Mutations in a nanobody against a Dysgonomonas Knr4/Smi1-like domain-containing protein

The target, a Knr4/Smi1-like domain-containing protein from Dysgonomonas: MTSPYHKFLELFRANEYKIKHGKKGVVKQEWIDYTEQELGFPLPDSYKWWSKEFEYFKVEDEYVKYVSPPENYNIADIDSLLYLYKSQTINSPLSQNELTILEEGEGDALYYFLIEPGLKGNEYKVFCRDYMNEDDDFYADDFFKFLEMKIHQMK

The starting nanobody: QVQLVETGGGLVQPGGSLKLSCAASGSTSDFLLTGWYRQAPGKQRELVATMLSDGSTDSEDSVKGRFTISRDNAKNTVYLQMNSLKPEDTAVYYCNAFLLTSSVNDYWGQGTQVTVSS

Co-folded model of the target and the binder:
């Protein structure tokens, strides 16, 4: 059996030419700790590792929602994971157990972690909410599979 | 670029211990992922244990509790401590590491033979 991290890194290497990403070391552990504290639940181990190693990915000109520094939390940034979560759960129809990680188009669809306590490594399933069809559908078993599917969709 | 060299293999009796070393020509603190793999004759290469860049580790169920991956960044060396060895642990053990520079590359050592035999 191959590590899911090994599989992800092989996928990334094969597709790096089409993936715009940030830099290792920009996202600090204290940014992740603050984010988890404000969310009230842990982030997936894979997402936390990805954040520290890559900062962000762009998928077809949209950011996978990223961890931002605590001092920027009062600055409106719809690509900030935490800012968007607070915006979508206070003033919008998303539930507190739905953490958006990608928005597509001009509000046509979004992808979110469905938060469920007790999962190994906090590897939440990803669902898609399609406002065109008014459907929530299962999309991926975890964050790395979500990224895999999005990367293969690019081209 | 980065070379990985495994040492510490050998012949050991069942129940014995070995510690494998993987010396890197580059900084192990820059590795995204480090792993030990093994390949027995006629078998596919299989994962044994991994270490993420933050030092967290995981190991396969067949070796969990018996094998431990560790790292010494001052020596740029990764280790595999193998305890309670069994004949089914007989294999060539490979060190693997991923590093992101201008692109992601993985590096493999040439392997070290571990033989567990009475």
């Amino acid at each position: 059996m191959t590590s899911p991290y090994h599989k992800f890194l092989e996928l990334f290497r094969a597709n790096e030419y089409k993936i715009k990403h940030g830099k290792k070391g920009v996202v600090k552990q204290e940014w992740i700790d603050y984010t988890e504290q404000e969310l009230g639940f842990p982030l997936p181990d894979s997402y936390k590792w990805w954040s520290k190693e890559f900062e962000y990915f762009k998928v077809e000109d949209e950011y996978v929602k990223y961890v931002s520094p605590p001092e920027n939390y009062n600055i409106a940034d719809i690509d900030s994971l935490l800012y968007l979560y607070k915006s979508q759960t206070i003033n919008s129809p998303l539930s507190q157990n739905e953490l958006t990680i990608l928005e597509e188009g001009e509000g046509d669809a979004l992808y979110y972690f469905l938060i469920e306590p007790g999962l190994k490594g906090n590897e939440y399933k990803v669902f898609c909410r399609d406002y065109m069809n008014e459907d929530d559908d299962f999309y991926a078993d975890d964050f790395f599979k979500f990224l895999e599917m999005k990367i293969h969709q690019m081209k | 670029q980065v070379q990985l060299v495994e040492t510490g293999g050998g012949l050991v009796q069942p129940g014995g211990s070995l510690k494998l070393s993987c010396a890197a020509s580059g900084s192990t603190s820059d590795f995204l992922l480090t792993g030990w793999y093994r390949q027995a004759p006629g078998k596919q290469r299989e994962l044994v244990a991994t270490m993420l860049s933050d030092g967290s580790t995981d190991s396969e169920d067949s070796v969990k509790g018996r094998f431990t991956i560790s790292r010494d960044n001052a020596k740029n060396t990764v280790y595999l401590q193998m305890n309670s060895l069994k004949p089914e642990d007989t294999a060539v053990y490979y060190c693997n590491a991923f590093l992101l520079t201008s692109s992601v590359n993985d590096y493999w050592g040439q392997g070290t033979q571990v033989t567990v035999s009475s």

All structures and outcomes here were predicted by computation, and none was checked by experiment. Residues are numbered sequentially along each chain, without an antibody numbering scheme.

The site was mostly helical, taking in the target's N-terminal stretch up to Glu16 and a patch formed by Trp49, Lys52 and Glu53. The binder's CDR2 met that patch, CDR1 lay over Tyr5, His6 and Leu9, and CDR3 reached from His6 to Glu16. Each mutant was made from the running best and compared with it.

In the model, D30S with S53A appeared to leave the nanobody much worse at binding. The binder's Ser53 had hydrogen-bonded to target Trp49 and Glu53, while its Asp30 only grazed target Lys24. The mutant could not be placed reliably. Losing the Ser53 hydroxyl is a plausible cause, but the mutations were not separated.

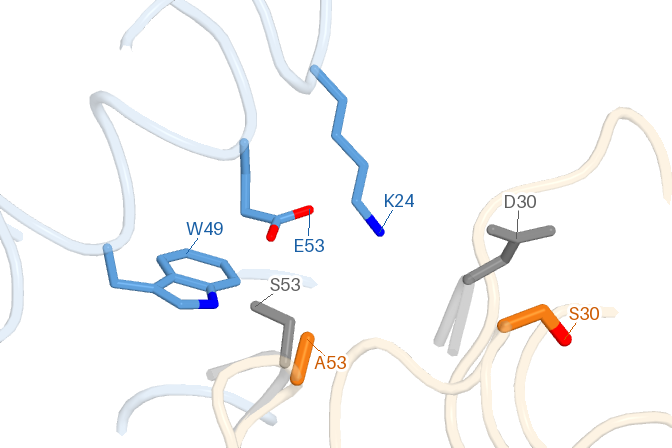
D30S and S53A, with old side chains in gray, new ones in orange, and target Lys24, Trp49 and Glu53 in blue. These views use one predicted model apiece and draw its polar contacts as dashes; the text goes by what most predictions agree on, which may be fewer bonds.

Mutant F98T gave a large loss in predicted affinity. Phe98 in CDR3 had rested against target His6, Leu9 and Glu10, and no dependable pose emerged without it. Threonine was probably too short to cover that stretch of helix.

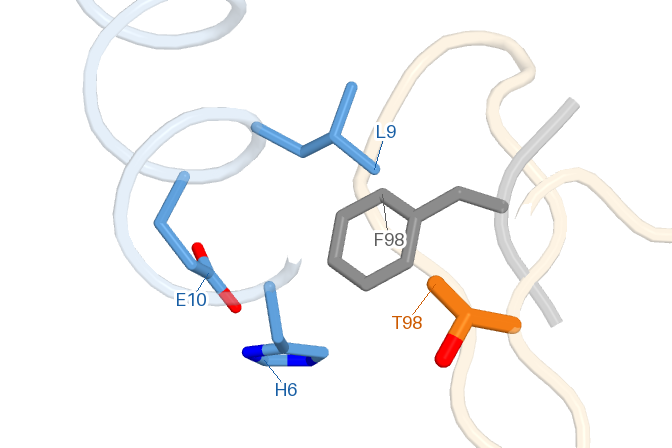
F98T with target His6, Leu9 and Glu10.

With L52I, modelled affinity was neither clearly raised nor lowered. Both isomers lay against target Tyr5 and Trp49 from CDR2, suggesting that either shape suited these rings. Some CDR3 contacts shifted, and the binder kept Leu52.

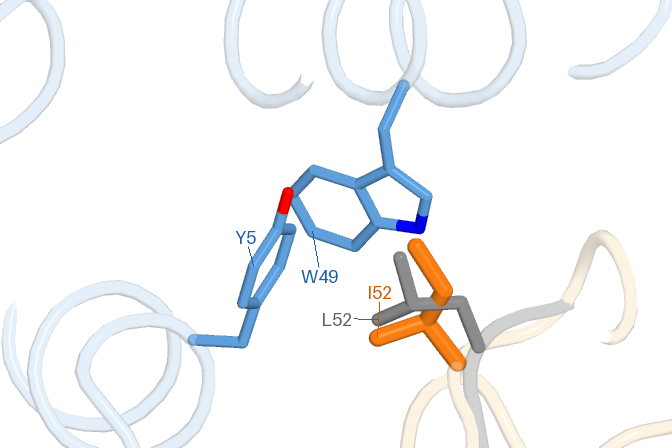
L52I with target Tyr5 and Trp49.

L33Y appeared in the model to make the nanobody better at binding, and the mutant became the running best. In CDR1, Leu33 had touched target Tyr5, His6 and Leu9, whereas tyrosine lay against Ser3 and His6. Elsewhere, the binder's Leu100 took over from Val104 on target Phe12 and Arg13. The gain may reflect the ring's longer reach or this wider rearrangement.

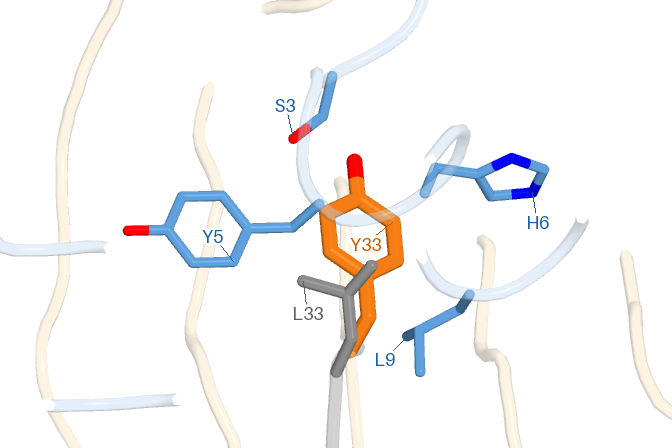
L33Y with target Ser3, Tyr5, His6 and Leu9.

Mutant F98Y brought a steep drop in predicted affinity. The binder's phenylalanine had covered target His6, Leu9 and Glu10, but the tyrosine version found no convincing placement. A hydroxyl entering an interface needs room and a polar partner, which this particular design may not have offered.

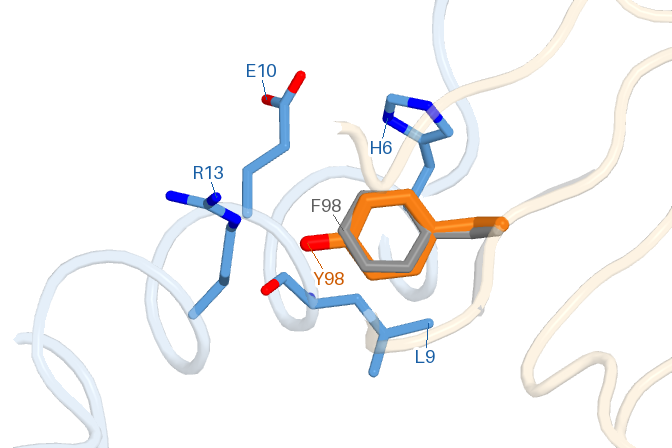
F98Y laid onto the earlier design's pose, with target His6, Leu9, Glu10 and Arg13.

Relative to the running best, D54S lowered the expected affinity. Asp54 in CDR2 had leaned on target Lys52 and formed a salt bridge with it, while serine made no lasting contact. Removing the negative charge was the likely cost.

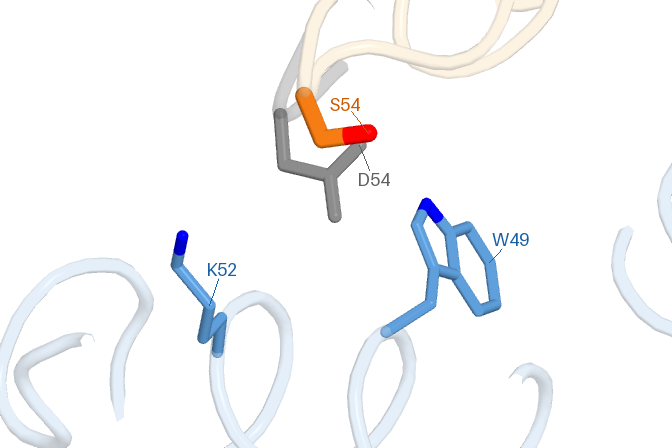
D54S with target Trp49 and Lys52.

In the model, S103T left binding about the same, and it was not kept. Either residue at this CDR3 position merely brushed target Arg13, so the added methyl group presumably had little to engage.

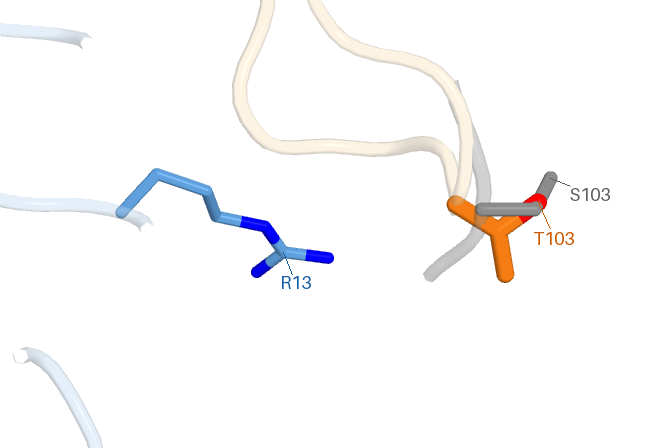
S103T with target Arg13.

The mutant combining Y33I and F98L showed a large predicted affinity loss. The binder's Tyr33 had contacted target Ser3 and His6, and its Phe98 had contacted His6, Leu9 and Glu10. With both rings replaced by smaller aliphatic groups, the pose was uncertain, and neither mutation could be blamed alone.

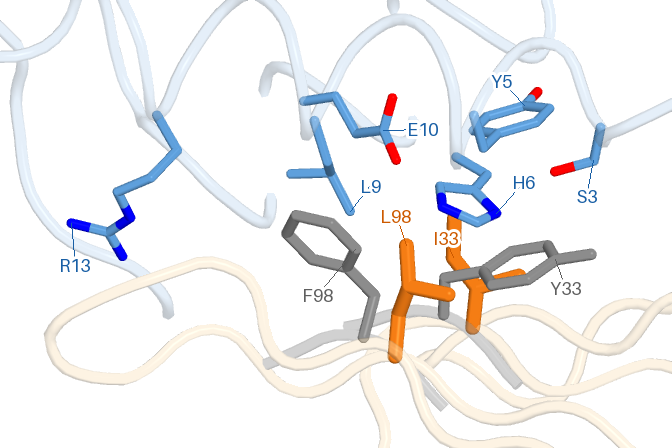
Y33I and F98L with target Ser3, Tyr5, His6, Leu9, Glu10 and Arg13.

With L32I, computed affinity rose, and the mutation was carried forward. In the preceding design, Leu32 of CDR1 had touched only target Leu9, but isoleucine also reached Trp49 and Glu53. The binder's neighbouring Tyr33 gained target Tyr5 and Leu9. Branching closer to the backbone may have seated the loop more snugly across both parts of the site.

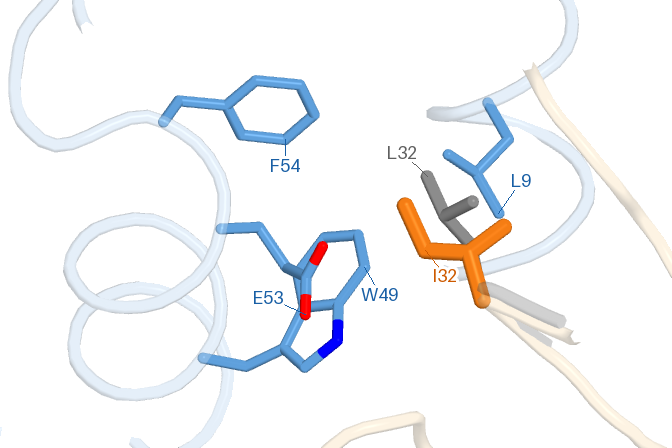
L32I with target Leu9, Trp49, Glu53 and Phe54.

D106E appeared to leave the modelled nanobody far worse at binding. Asp106 in CDR3 had by then been hydrogen-bonding to target His6, close to the like charge of Glu10. The mutant had no trustworthy pose, but a longer acid could have spoiled that bond or increased the repulsion.

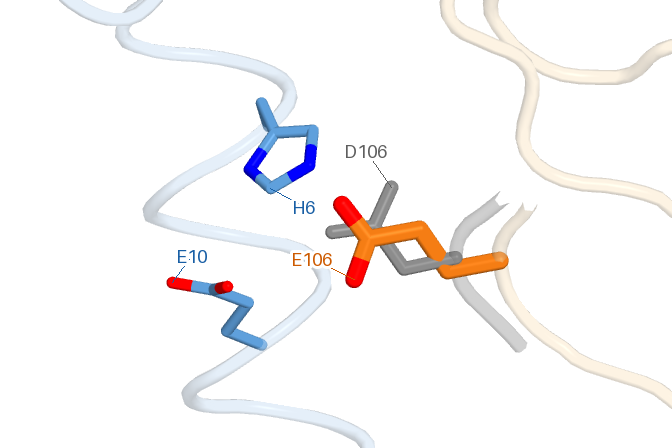
D106E laid onto the earlier design's pose, with target His6 and Glu10.

Mutant Y33Q led to a heavy loss of predicted affinity. The binder's Tyr33 had spanned target Ser3, Tyr5, His6 and Leu9, and with glutamine the complex was poorly defined. A flexible amide was probably no substitute for a broad ring.

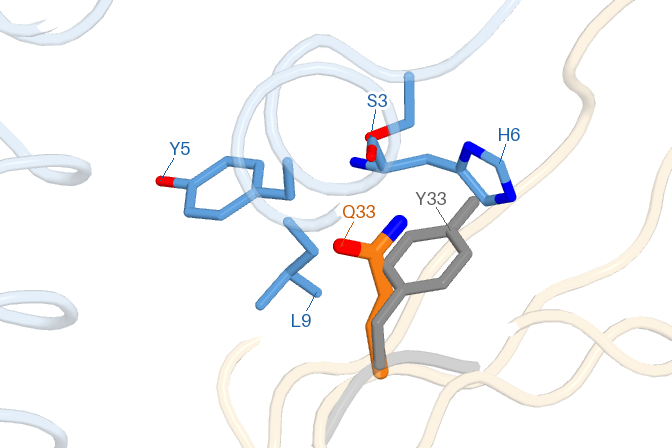
Y33Q laid onto the earlier design's pose, with target Ser3, Tyr5, His6 and Leu9.

Together, L100G and N105L lowered expected affinity far below the running best. In CDR3, Leu100 had sat against target Phe12 and Phe54, and Asn105 had hydrogen-bonded to target Arg13. Glycine held no stable contact, and Leu105 only skimmed the arginine. Either loss could have mattered, and a new salt bridge from binder Asp106 to Arg13 did not compensate.

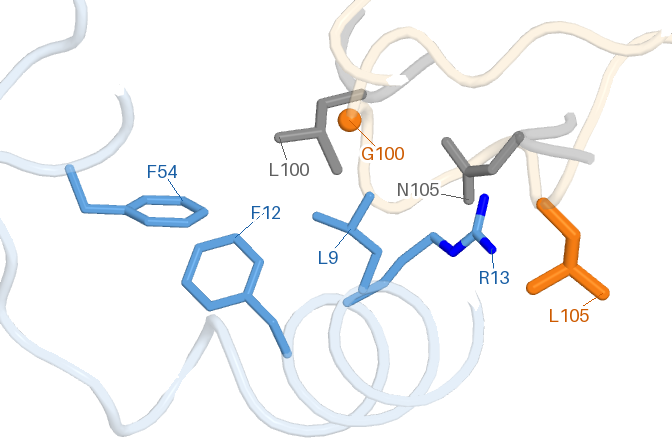
L100G and N105L with target Leu9, Phe12, Arg13 and Phe54.

In the model, Y33F with L52F made binding much worse. The binder's Tyr33 had covered target Ser3, Tyr5, His6 and Leu9, and its Leu52 had met Tyr5 and Trp49. With no reliable pose, the missing hydroxyl and crowding by the new ring at position 52 both remained possible causes.

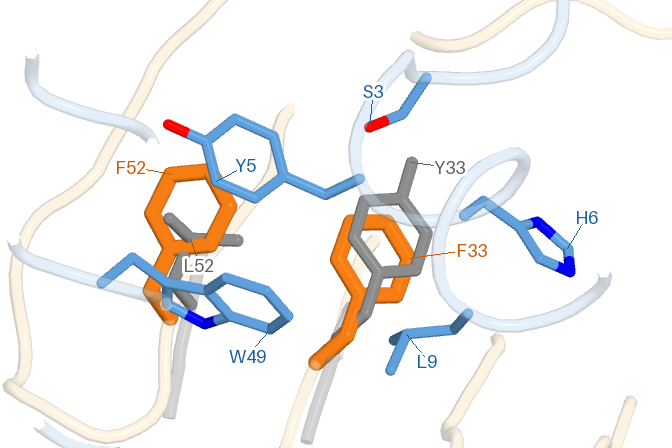
Y33F and L52F with target Ser3, Tyr5, His6, Leu9 and Trp49.

The mutant combining S103T and V104L gave a predicted affinity gain and became the running best. The binder's Val104 had lost steady contact with the target, whereas leucine lay against Leu9, Phe12 and Arg13 and made a backbone hydrogen bond to Glu16. Binder position 103 stayed peripheral, grazing Glu16 instead of Arg13. Since S103T alone had been neutral earlier, leucine's longer hydrophobic reach was the likelier contributor, though it was never tested alone.

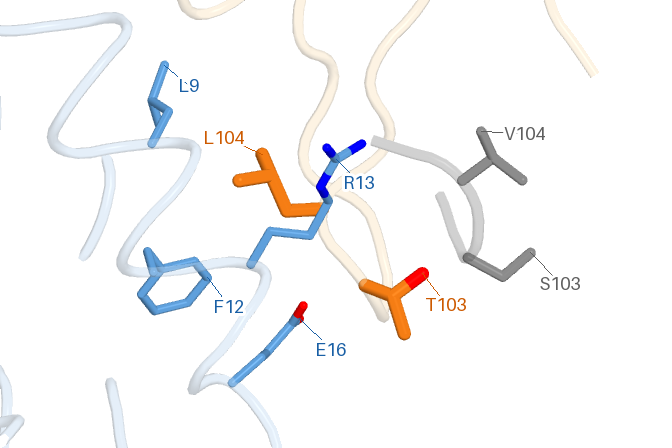
S103T and V104L, with the old binder laid onto the new pose beside target Leu9, Phe12, Arg13 and Glu16.

With S102D, computed affinity fell sharply. Ser102 in CDR3 had scarcely reached target Glu16, while aspartate formed a salt bridge with target Lys24. However, binder Ile32 lost its contact with Lys24 and its backbone hydrogen bond to target Trp49, and binder Tyr37 lost its bond to target His6. The new charge pair may have come at their expense.

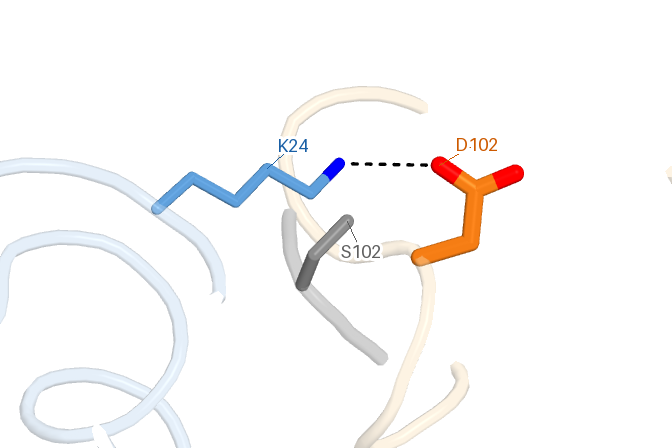
S102D, with the old binder laid onto the new pose beside target Lys24.

Y33H appeared in the model to leave the nanobody much poorer at binding. No credible pose replaced the one in which its Tyr33 covered target Ser3, Tyr5, His6 and Leu9. Histidine is smaller and more polar, which suggests that aromaticity alone was not enough.

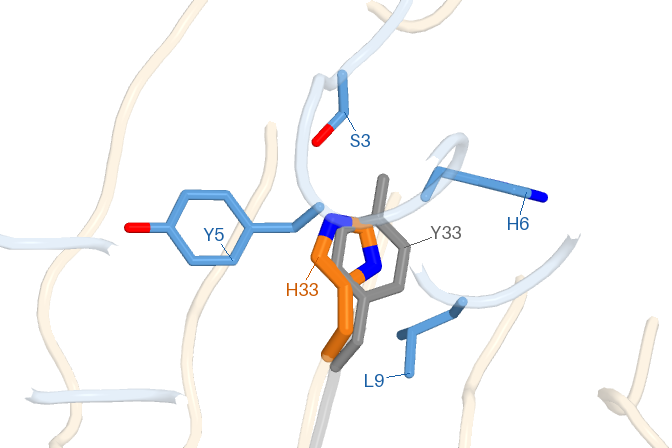
Y33H laid onto the earlier design's pose, with target Ser3, Tyr5, His6 and Leu9.

The mutant combining F98Y and S102D came out roughly level in predicted affinity and was not adopted. The binder's Tyr98 kept phenylalanine's contacts with target His6 and Leu9 and added hydrogen bonds to His6 and Glu10. Its Asp102, like the serine, only brushed target Glu16. Each mutation had done badly alone, F98Y in an earlier design, so their effects seemed to depend on context: here the hydroxyl found partners and the bridge to Lys24 did not form.

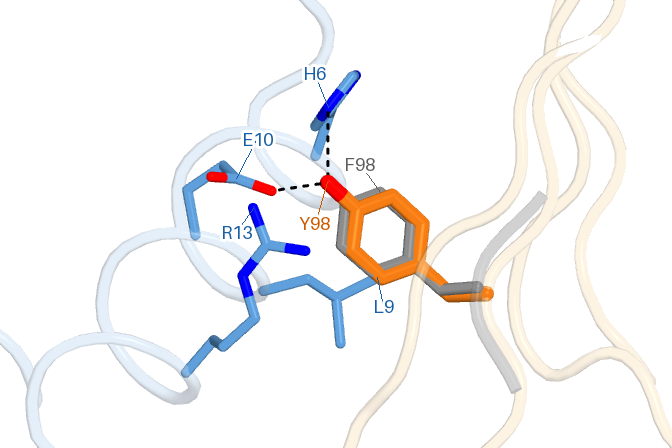
F98Y with target His6, Leu9, Glu10 and Arg13.

The best design overall carried L32I, L33Y, S103T and V104L. Its interface was modelled with confidence, and it was predicted to bind far better than the starting nanobody.

Its sequence: QVQLVETGGGLVQPGGSLKLSCAASGSTSDFIYTGWYRQAPGKQRELVATMLSDGSTDSEDSVKGRFTISRDNAKNTVYLQMNSLKPEDTAVYYCNAFLLTSTLNDYWGQGTQVTVSS

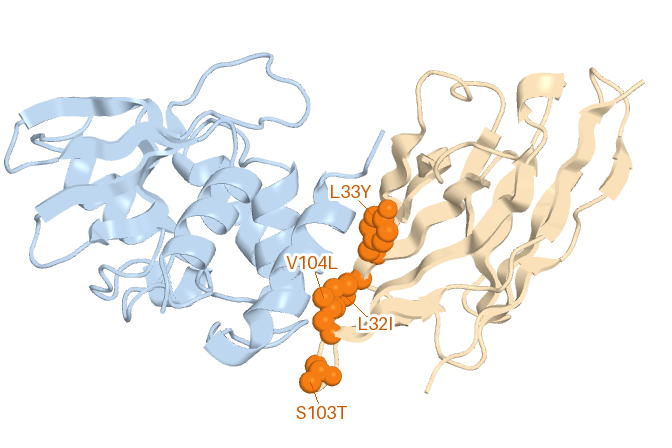
The whole final complex, with the target in pale blue, the binder in pale orange and the side chains that differ from the start as orange spheres.

The predictions favor hydrophobic cover around target Leu9, supplied by the binder's Ile32, Tyr33, Phe98 and Leu104. Isoleucine was preferred to leucine at 32, and tyrosine did best at 33. Position 98 appeared to need a ring, with phenylalanine the safer choice and tyrosine tolerated in one setting. Leucine or isoleucine served at 52, against target Tyr5 and Trp49.

Around that core, the predictions favor keeping binder Asp54 opposite target Lys52, and the short acid Asp106 near target Arg13 and His6. The binder's Ser53, Leu100 and Asn105 are also worth keeping, although they were changed only in double mutants. Its Tyr37, Leu47, Asn96 and Trp108 met the target's N-terminal stretch and were never varied. The changes to avoid are glutamine or histidine at 33, threonine at 98, serine at 54, glutamate at 106, and aspartate at 102 on its own.